The antibody Fv studied here covers a patch of a bacterial cold-shock DNA-binding domain where strands, loops and a short helix present aromatic rings beside polar and positively charged side chains. All structures and binding outcomes below come from computation, not measurement.

Target: MGRQNGTIKWYNFNKGYGFITREDETEIFVSYRSIEGNGYADLREGQKVSFDVETGQKGLEAVRVRVLD

Starting design: VH: QVQLVQSGSELKKPGASVKVSCKASGYTFTDYSINWVRQAPGQGLEWMGWILIDLRIPTYAQGFTGRFVFSLDTSVSTAYLQISSLKAEDTAVYYCARGFLFDDEDDSPEEDEIVWGQGTTVTVSS VL: DIQMTQSPSTLSASVGDRVTITCRASQSIDDELAWYQQKPGKAPKLLIYKASTLQSGVPSRFSGSGSGTEFTLTISSLQPDDFATYYCQQLQYSPSTFGQGTKLEIK

Folding the sequences together gives this model.
């Protein structure tokens, strides 16, 4: 799995998780623990991100998530 | 069962500092956030920011990025709000509040309960 | 930042009345809205979260509805214990924001 790009579908700062819409229109879970840098608190619907994909306990998860300028 | 207990009221002079404590019990402290909320006399609720306990990362609302510091002592499950260089306009009740359970997409009712401390009145006067 | 606007600011009503308080967000917050009741000298009490989910122990005369940008809190038959100030709070985006409050007074 190479690095992927996607768009934040939604992220709830108060619960610390959300979902990313991938380029193929599928959705992938993102946790606050997997957001790199200082961007975790500012994730917003529509933000572009890059990430890797790993298999977590409930299926695929986005990891090493970075906000793209 | 879930409880946040804050330190007692404070009477301070301008220029002093104050440190409000918020001791948590009845849950796993590091699984949640602590939010700080200010209410000036006769005014509404104002979100000051929060702290991610797990990562120890504070976030401050605009207007609270200078003299206000959030900190933690996880060994005693306690969050702190420190205000330096106190001004008369800092007179308010300061609340701590537990946010929702982090990283839980199930939205369980018990895990989604927001719990408030009783408030700490800080009075700043000459 | 998301502005939360409550209306009305003050509402006079009698015991037994049906009361509706509204909260408007300046942009969509999906359903991530909470309603609180606050009495003088007390901390806010959570009534409703996720726009429409009643908190445990809250009387069923309280209900919430809405999504996106418009939300309502309804008290179906006002009781003496319900005279208080009510706040909405958006919980979707940082910084979290409260509405300015609605004071519910006895007529």
């Amino acid at each position: 799995m190479g690095r992927q790009n996607g768009t934040i579908k939604w992220y709830n700062f108060n619960k610390g998780y959300g979902f990313i819409t991938r380029e193929d229109e599928t959705e992938i879970f993102v946790s606050y623990r997997s957001i790199e840098g200082n961007g975790y608190a500012d994730l917003r619907e529509g933000q572009k991100v890059s990430f890797d994909v790993e298999t977590g306990q409930k299926g695929l998860e986005a990891v090493r998530v970075r906000v793209l300028d | 069962q879930v409880q946040l207990v804050q330190s007692g009221s404070e009477l301070k002079k301008p220029g002093a500092s104050v440190k409000v404590s918020c001791k948590a019990s009845g849950y796993t402290f590091t699984d949640y956030s602590i939010n700080w909320v200010r209410q000036a006399p006769g005014q509404g609720l104002e979100w000051m920011g929060w702290i991610l306990i797990d990562l120890r990362i504070p976030t401050y609302a605009q207007g609270f990025t200078g003299r206000f510091v959030f900190s933690l002592d996880t060994s005693v499950s306690t969050a702190y709000l420190q205000i330096s260089s106190l001004k008369a306009e800092d007179t308010a009740v300061y609340y701590c509040a537990r946010g929702f359970l982090f990283d839980d997409e199930d939205d369980s009712p018990e895990e989604d309960e927001i719990v408030w401390g009783q408030g700490t009145t800080v009075t700043v006067s000459s | 930042d998301i502005q939360m606007t409550q209306s009305p600011s003050t509402l006079s009503a009698s015991v037994g009345d049906r009361v509706t308080i509204t909260c408007r967000a300046s942009q969509s917050i999906d359903d991530e809205l909470a309603w609180y009741q606050q009495k003088p000298g007390k901390a806010p009490k959570l009534l409703i979260y996720k726009a429409s989910t009643l908190q445990s122990g809250v009387p069923s005369r309280f209900s919430g509805s809405g999504s996106g940008t418009e939300f309502t809190l309804t008290i179906s038959s006002l009781q003496p214990d319900d005279f208080a100030t009510y706040y909405c709070q958006q919980l979707q985006y940082s910084p979290s924001t409260f509405g300015q409050g609605t004071k519910l007074e006895i007529k």

Numbering runs sequentially along each chain. Binder residues are labelled VH or VL, and unlabelled residues are the target's. At the start, CDR-L3 meets the loop around Phe13, CDR-H2 faces helical Tyr32 and Arg33 along with Tyr40, and CDR-H3 reaches past Lys15 to strand residues Tyr17, Phe29 and Ser31.

We begin with VH D103W/VL Q92L. VH Asp103 hydrogen-bonds to Ser31 and, backbone to backbone, to Lys15, while VL Gln92 bonds to Tyr11, Asn12 and Phe13. Versus the running best, here the starting design, this mutant is probably the weaker binder. It has no reliable pose. Lost polar contacts or the bulk of tryptophan could be responsible.

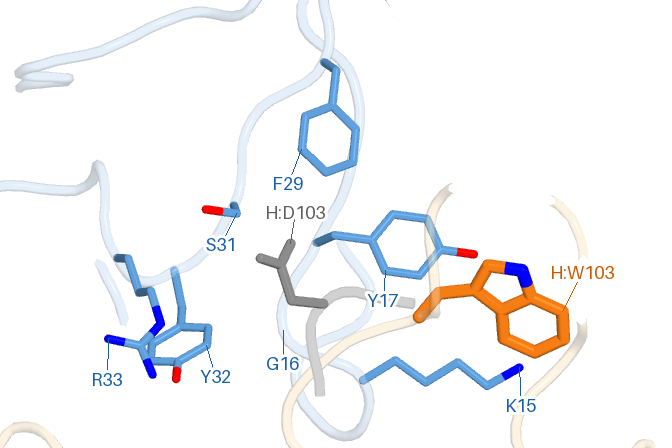
VH D103W near Lys15, Ser31 and Arg33, with the old side chain gray, the new one orange and target residues blue. Dashes in these pictures mark polar contacts in a single prediction; some don't hold up in repeat predictions, and the text doesn't count them.

In VH F102L/VL S94L/VL S96F, the original VH phenylalanine lies against Asn14, Lys15, Gly16 and Tyr32. Both VL serines touch Phe13, and the VL Ser94 backbone bonds to Arg44. These mutations are expected to strengthen the complex, and they become the running best. VH Leu102 keeps Lys15 and Tyr32, VL Leu94 meets Phe13 and Tyr40, and VL Phe96 meets Phe13 and Asn14. Larger nonpolar side chains plausibly cover the Phe13 ring better than serines, though no single mutation can be credited. Contacts shift elsewhere too: VH Trp47 and VH Trp50 leave Phe13, and VL Glu32 bonds to Asn14.

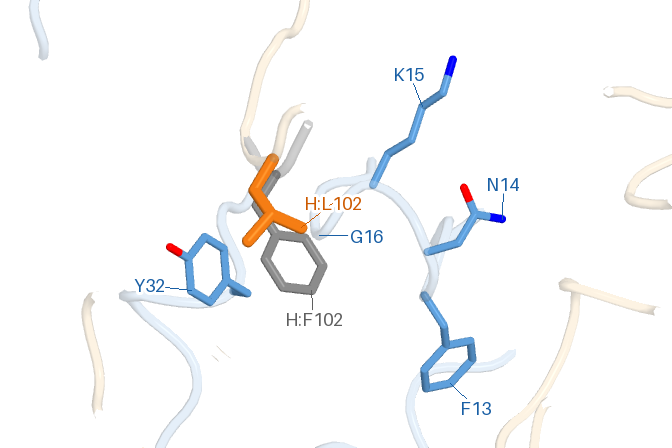
VH F102L among Asn14, Lys15, Gly16 and Tyr32.

Next comes VH F100P/VL Q92L. VH Phe100 rests on Asn14 and Lys15, while VL Gln92 now only grazes Phe13. The prediction is a large loss of affinity. No dependable pose emerges. Proline removes a ring and constrains the backbone, which may distort CDR-H3, but the VL mutation could contribute too.

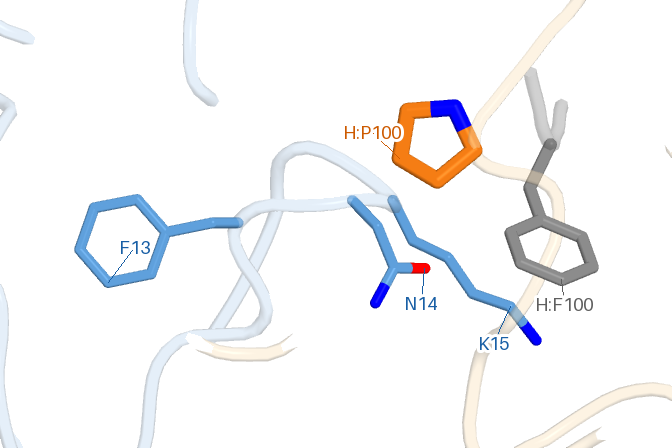
VH F100P near Phe13, Asn14 and Lys15, with the mutant overlaid on the earlier design's pose.

VH D54G/D103Y replaces two aspartates that form salt bridges with Arg33; VH Asp103 also contacts Lys15, Ser31 and Tyr32. On this prediction, the pair would make binding weaker. VH Tyr103 keeps the backbone bond to Lys15 and spreads over Tyr17, Phe29, Ser31 and Tyr32, while VH Gly54 hardly reaches Arg33. Stripping both charge partners from that arginine may cost more than the added packing returns.

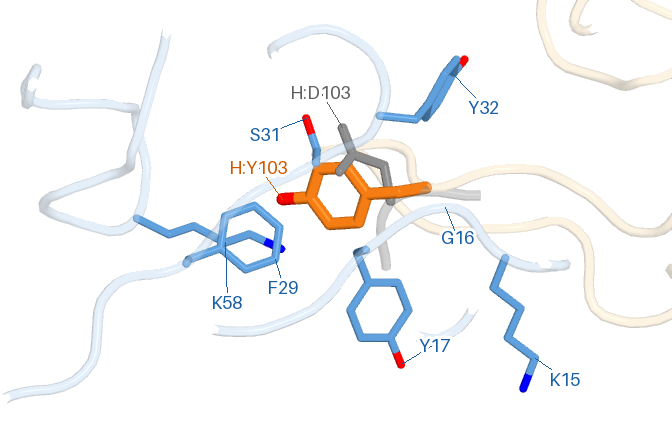
VH D103Y beside Tyr17, Phe29, Ser31 and Tyr32.

Consider VH S33A/VH E105M/VL Q92L. VH Ser33 has no stable contact, VH Glu105 lies on Phe19 and Phe29, and VL Gln92 brushes Phe13. With these mutations, the complex is predicted to form far less readily. The mutant cannot be placed with confidence. Methionine might seem a natural partner for two rings, but we have no contacts to show which mutation is at fault.

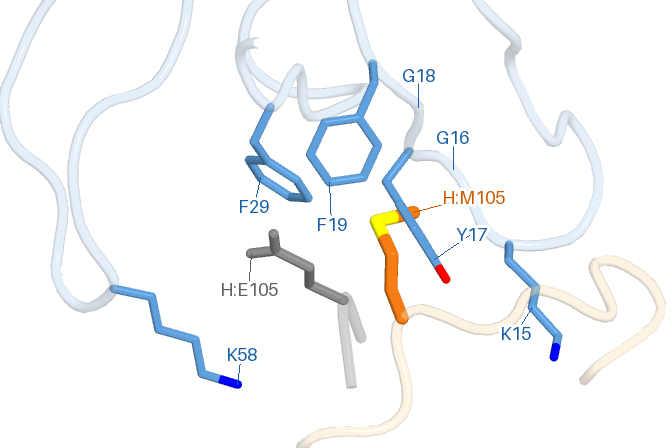
VH E105M near Phe19, Phe29 and Lys58, with the mutant superposed on the earlier design's pose.

VH L52R/VL Y93E/VL F96Y alters three packing residues: VH Leu52 on Tyr32, VL Tyr93 on Phe13 and Arg44, and VL Phe96 on Phe13 and Asn14. As I read the prediction, this is a large loss for binding. The pose becomes uncertain. Putting charges and a hydroxyl against aromatic rings may bury polar groups without partners, and the new arginine could also repel Arg33.

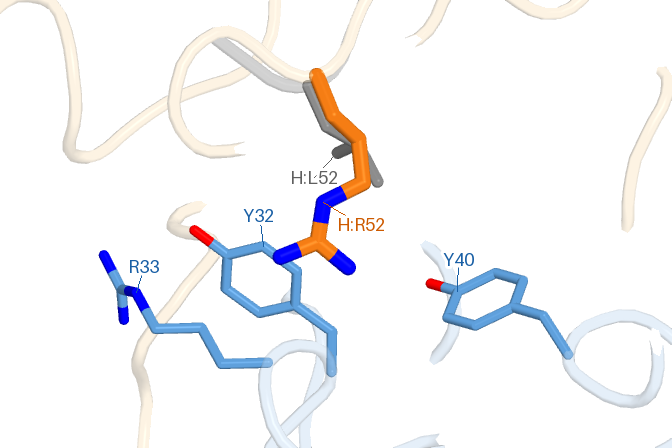
VH L52R near Tyr32, Arg33 and Tyr40, with the mutant placed on the earlier design's pose.

In VH L52W/L55I/F100P, both original leucines contact Tyr32, VH Leu55 also meets Arg33, and VH Phe100 covers Asn14 and Lys15. Against the running best, this mutant is probably a much weaker binder. It lacks a trustworthy pose. The CDR-H2 mutations stay hydrophobic, so shape may matter there, although the proline is again a suspect.

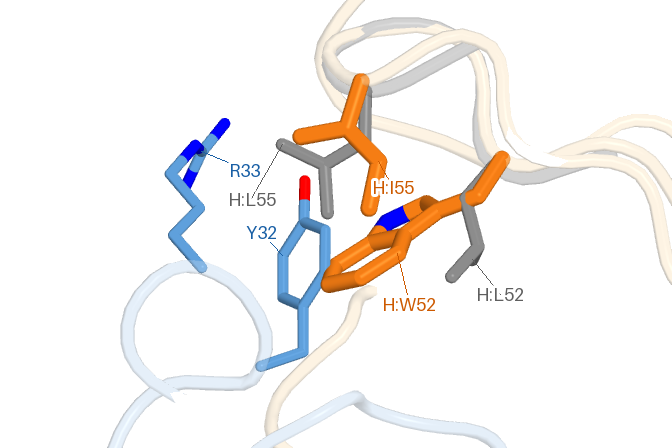
VH L52W/L55I by Tyr32 and Arg33, with the mutant overlaid on the earlier design's pose.

VH L102K/D103L/E105Y rewrites the middle of CDR-H3. VH Leu102 touches Lys15 and Tyr32, VH Asp103 engages those two plus Ser31 and Arg33, and VH Glu105 lies on Phe19 and Phe29. The mutations are expected to weaken the complex greatly. No convincing pose results. Adding a lysine and removing two acids plausibly suits this basic surface poorly, but that does not convict each mutation separately.

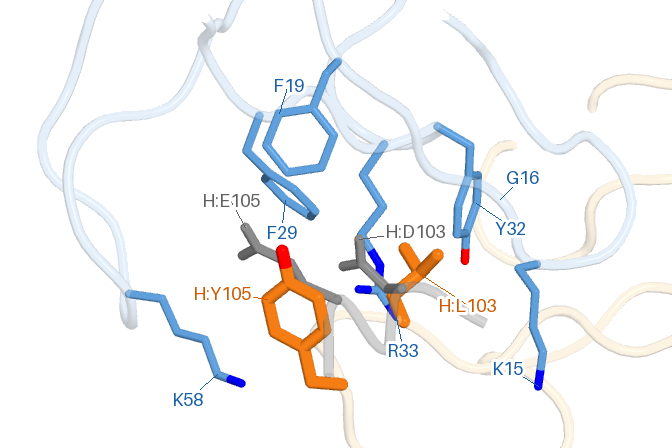
VH D103L/E105Y with Lys15, Phe19, Phe29, Arg33 and Lys58.

Now take VH D104I/D107L. VH Asp104 only skims Tyr17, whereas VH Asp107 forms a salt bridge with Lys15. The computed result is a steep fall in affinity. VH Ile104 makes only glancing contacts, VH Leu107 leans on Lys15 without balancing its charge, and the bridge from VH Asp106 to Lys58 disappears. These lysines appear to favor an acidic loop.

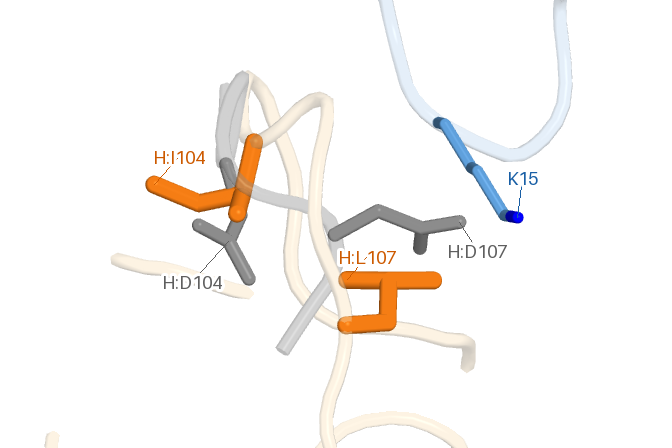
VH D107L/D104I near Lys15, with the old binder laid onto the new pose.

VH I53V/I57K changes two CDR-H2 isoleucines, neither in steady contact with the target. By the prediction, this would make binding stronger, and the mutant becomes the running best. VH Val53 still makes no lasting contact, and VH Lys57 just brushes Ile35 and Tyr40, so local contacts do not explain the gain. Elsewhere, salt bridges appear from VH Glu105 to Lys58 and from VH Asp112 to Lys15, suggesting an indirect effect.

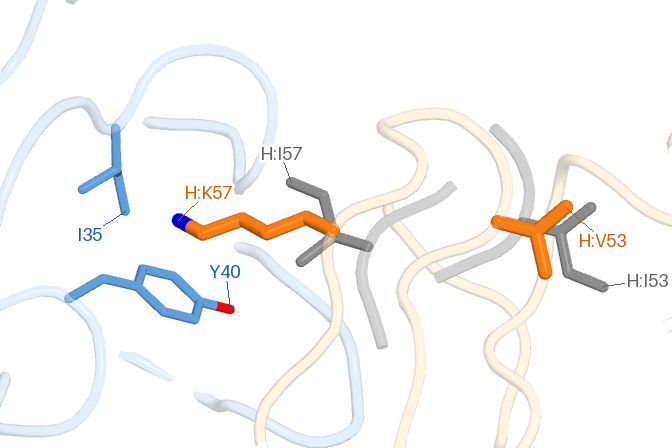
VH I57K/I53V with Ile35 and Tyr40.

In VH L102I/VL F96P, the original leucine contacts Lys15 and Tyr32, and the phenylalanine contacts Phe13 and Asn14. The modelled complex forms much less readily. VH Ile102 retains only Tyr32, VL Pro96 retains only Phe13, and VL Glu32 loses its bond to Asn14. Earlier branching in one side chain and a smaller ring in the other probably fit this loop less closely.

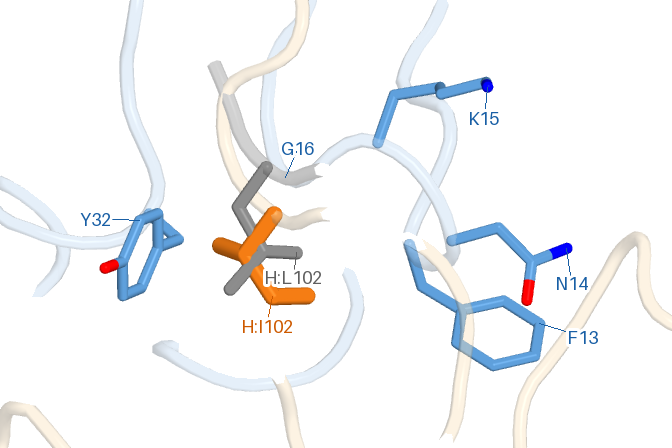
VH L102I beside Asn14, Lys15 and Tyr32.

VL E32D/L91F involves the target's asparagines. VL Glu32 hydrogen-bonds to Asn12 and Asn14, and the VL Leu91 backbone bonds to Asn14. I take the prediction as a loss for binding. The shorter VL Asp32 reaches only Asn12, and VL Phe91 contacts Asn14 without the bond. Two CDR-H3 salt bridges, to Lys15 and Lys58, also vanish. Keeping the charge seems insufficient when the hydrogen-bond geometry changes.

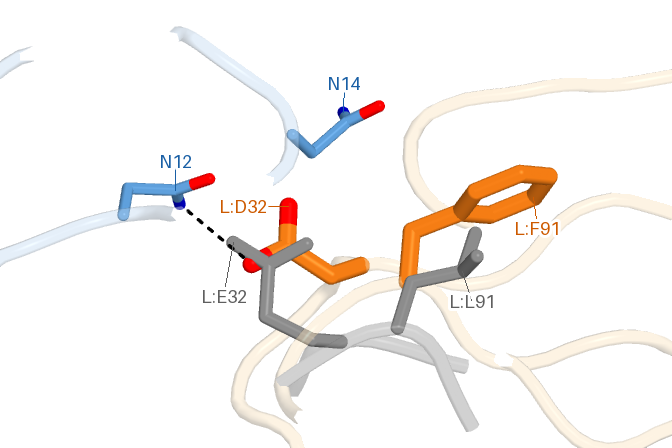
VL E32D/L91F facing Asn12 and Asn14.

With VH D54L/L55F we return to the helix, where VH Asp54 pairs with Arg33 and VH Leu55 lies against Tyr32 and Arg33. Compared with the running best, this mutant is probably far weaker. VH Phe55 keeps both neighbors, but VH Leu54 offers Arg33 only packing. Both mutants that remove VH Asp54 fare worse, which suggests that its salt bridge matters, though neither isolates it.

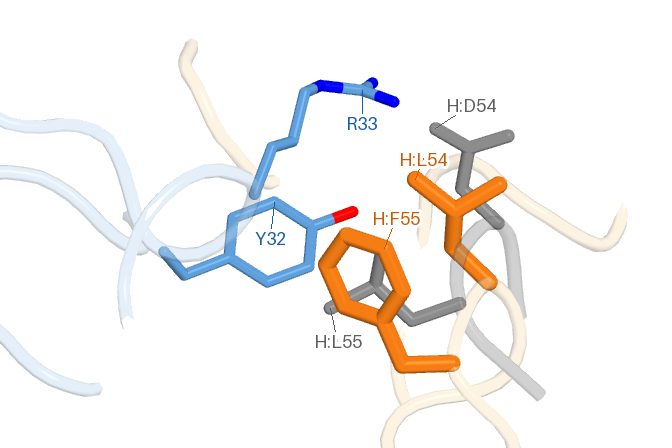
VH L55F/D54L against Tyr32 and Arg33.

Next is VH E105L/VH S108D/VL Y93S. VH Glu105 now lies over Tyr17 and Phe29 and pairs with Lys58, VH Ser108 has no steady partner, and VL Tyr93 rests on Arg44. This set is expected to weaken the complex. VH Leu105 touches the same three residues without the salt bridge, VH Asp108 finds no partner, and VL Ser93 meets Phe13 instead of Arg44. An acid elsewhere in the loop apparently cannot make up for those losses.

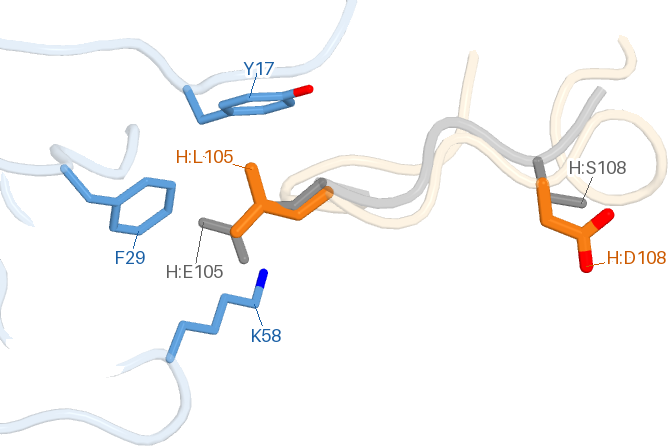
VH E105L/S108D with Tyr17, Phe29 and Lys58.

In VH L101K/D103L, the original leucine grazes Asn14 and Lys15, while the aspartate bonds to Lys15 and Ser31, touches Tyr32 and pairs with Arg33. The prediction is an affinity gain, giving a new running best. VH Lys101 remains peripheral. VH Leu103 keeps the backbone bond to Lys15 and nestles against Tyr17, Ser31, Tyr32 and Arg33. That packing may repay the lost polar contacts, with VH Asp54 still balancing Arg33. The same leucine appeared in an earlier losing mutant, so its partners matter, and it cannot take sole credit here.

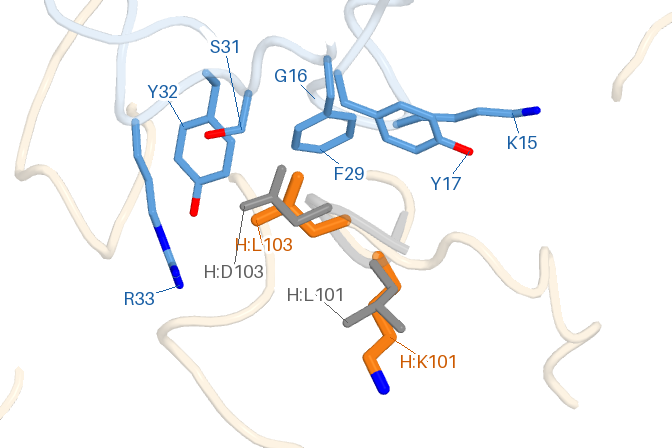
VH D103L/L101K among Lys15, Tyr17, Ser31, Tyr32 and Arg33.

VL Q92L/Y93S replaces a glutamine that skims Phe13 and a tyrosine that lies against Arg44. On this prediction, binding would be weaker. VL Leu92 only brushes Tyr11 and Phe13, and VL Ser93 brushes Phe13. Losing the ring against Arg44 is a plausible cause, although every mutant carrying VL Q92L has also fallen behind.

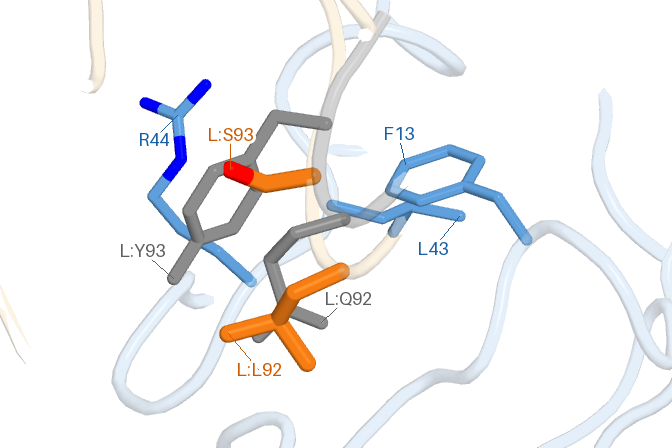
VL Y93S/Q92L near Phe13, Leu43 and Arg44.

The overall best carries VH I53V/I57K/L101K/F102L/D103L and VL S94L/S96F. It is predicted to bind far better than the start, with a confidently modelled interface.

Final design: VH: QVQLVQSGSELKKPGASVKVSCKASGYTFTDYSINWVRQAPGQGLEWMGWILVDLRKPTYAQGFTGRFVFSLDTSVSTAYLQISSLKAEDTAVYYCARGFKLLDEDDSPEEDEIVWGQGTTVTVSS VL: DIQMTQSPSTLSASVGDRVTITCRASQSIDDELAWYQQKPGKAPKLLIYKASTLQSGVPSRFSGSGSGTEFTLTISSLQPDDFATYYCQQLQYLPFTFGQGTKLEIK

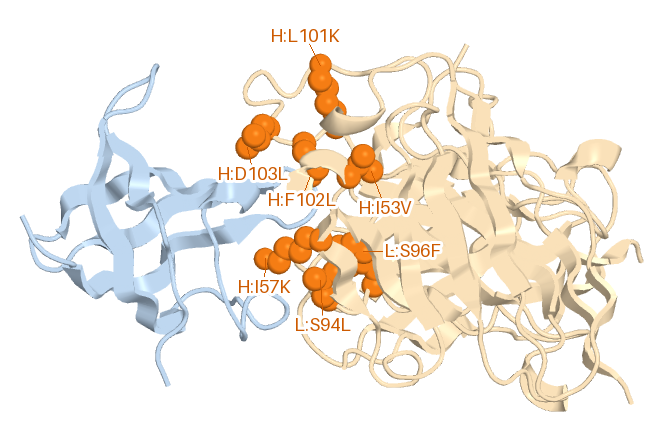
The whole final complex, with the target pale blue, the binder pale orange and side chains that differ from the start as orange spheres.

The predictions favor nonpolar cover for this target's exposed rings. Phe13 takes VL Leu94, VL Phe96 and VH Trp50, while Tyr32 takes leucines at VH 52, 55, 102 and 103, the last also bonding to Lys15 through its backbone. Aromatic side chains at VH 100 and VL 93 suit Asn14 and Arg44 respectively.

They also favor well-placed polar partners: VH Asp54 for Arg33, VH Glu105 for Lys58, VH Asp107 for the Lys15 region, VL Glu32 for Asn12 and the VL Leu91 backbone for Asn14. They disfavor stripping several acids from CDR-H3, putting charges into the packing positions, proline at VH 100 or VL 96, large aromatics at VH 103 and leucine at VL 92. Since every mutant combines mutations, these preferences remain inferences.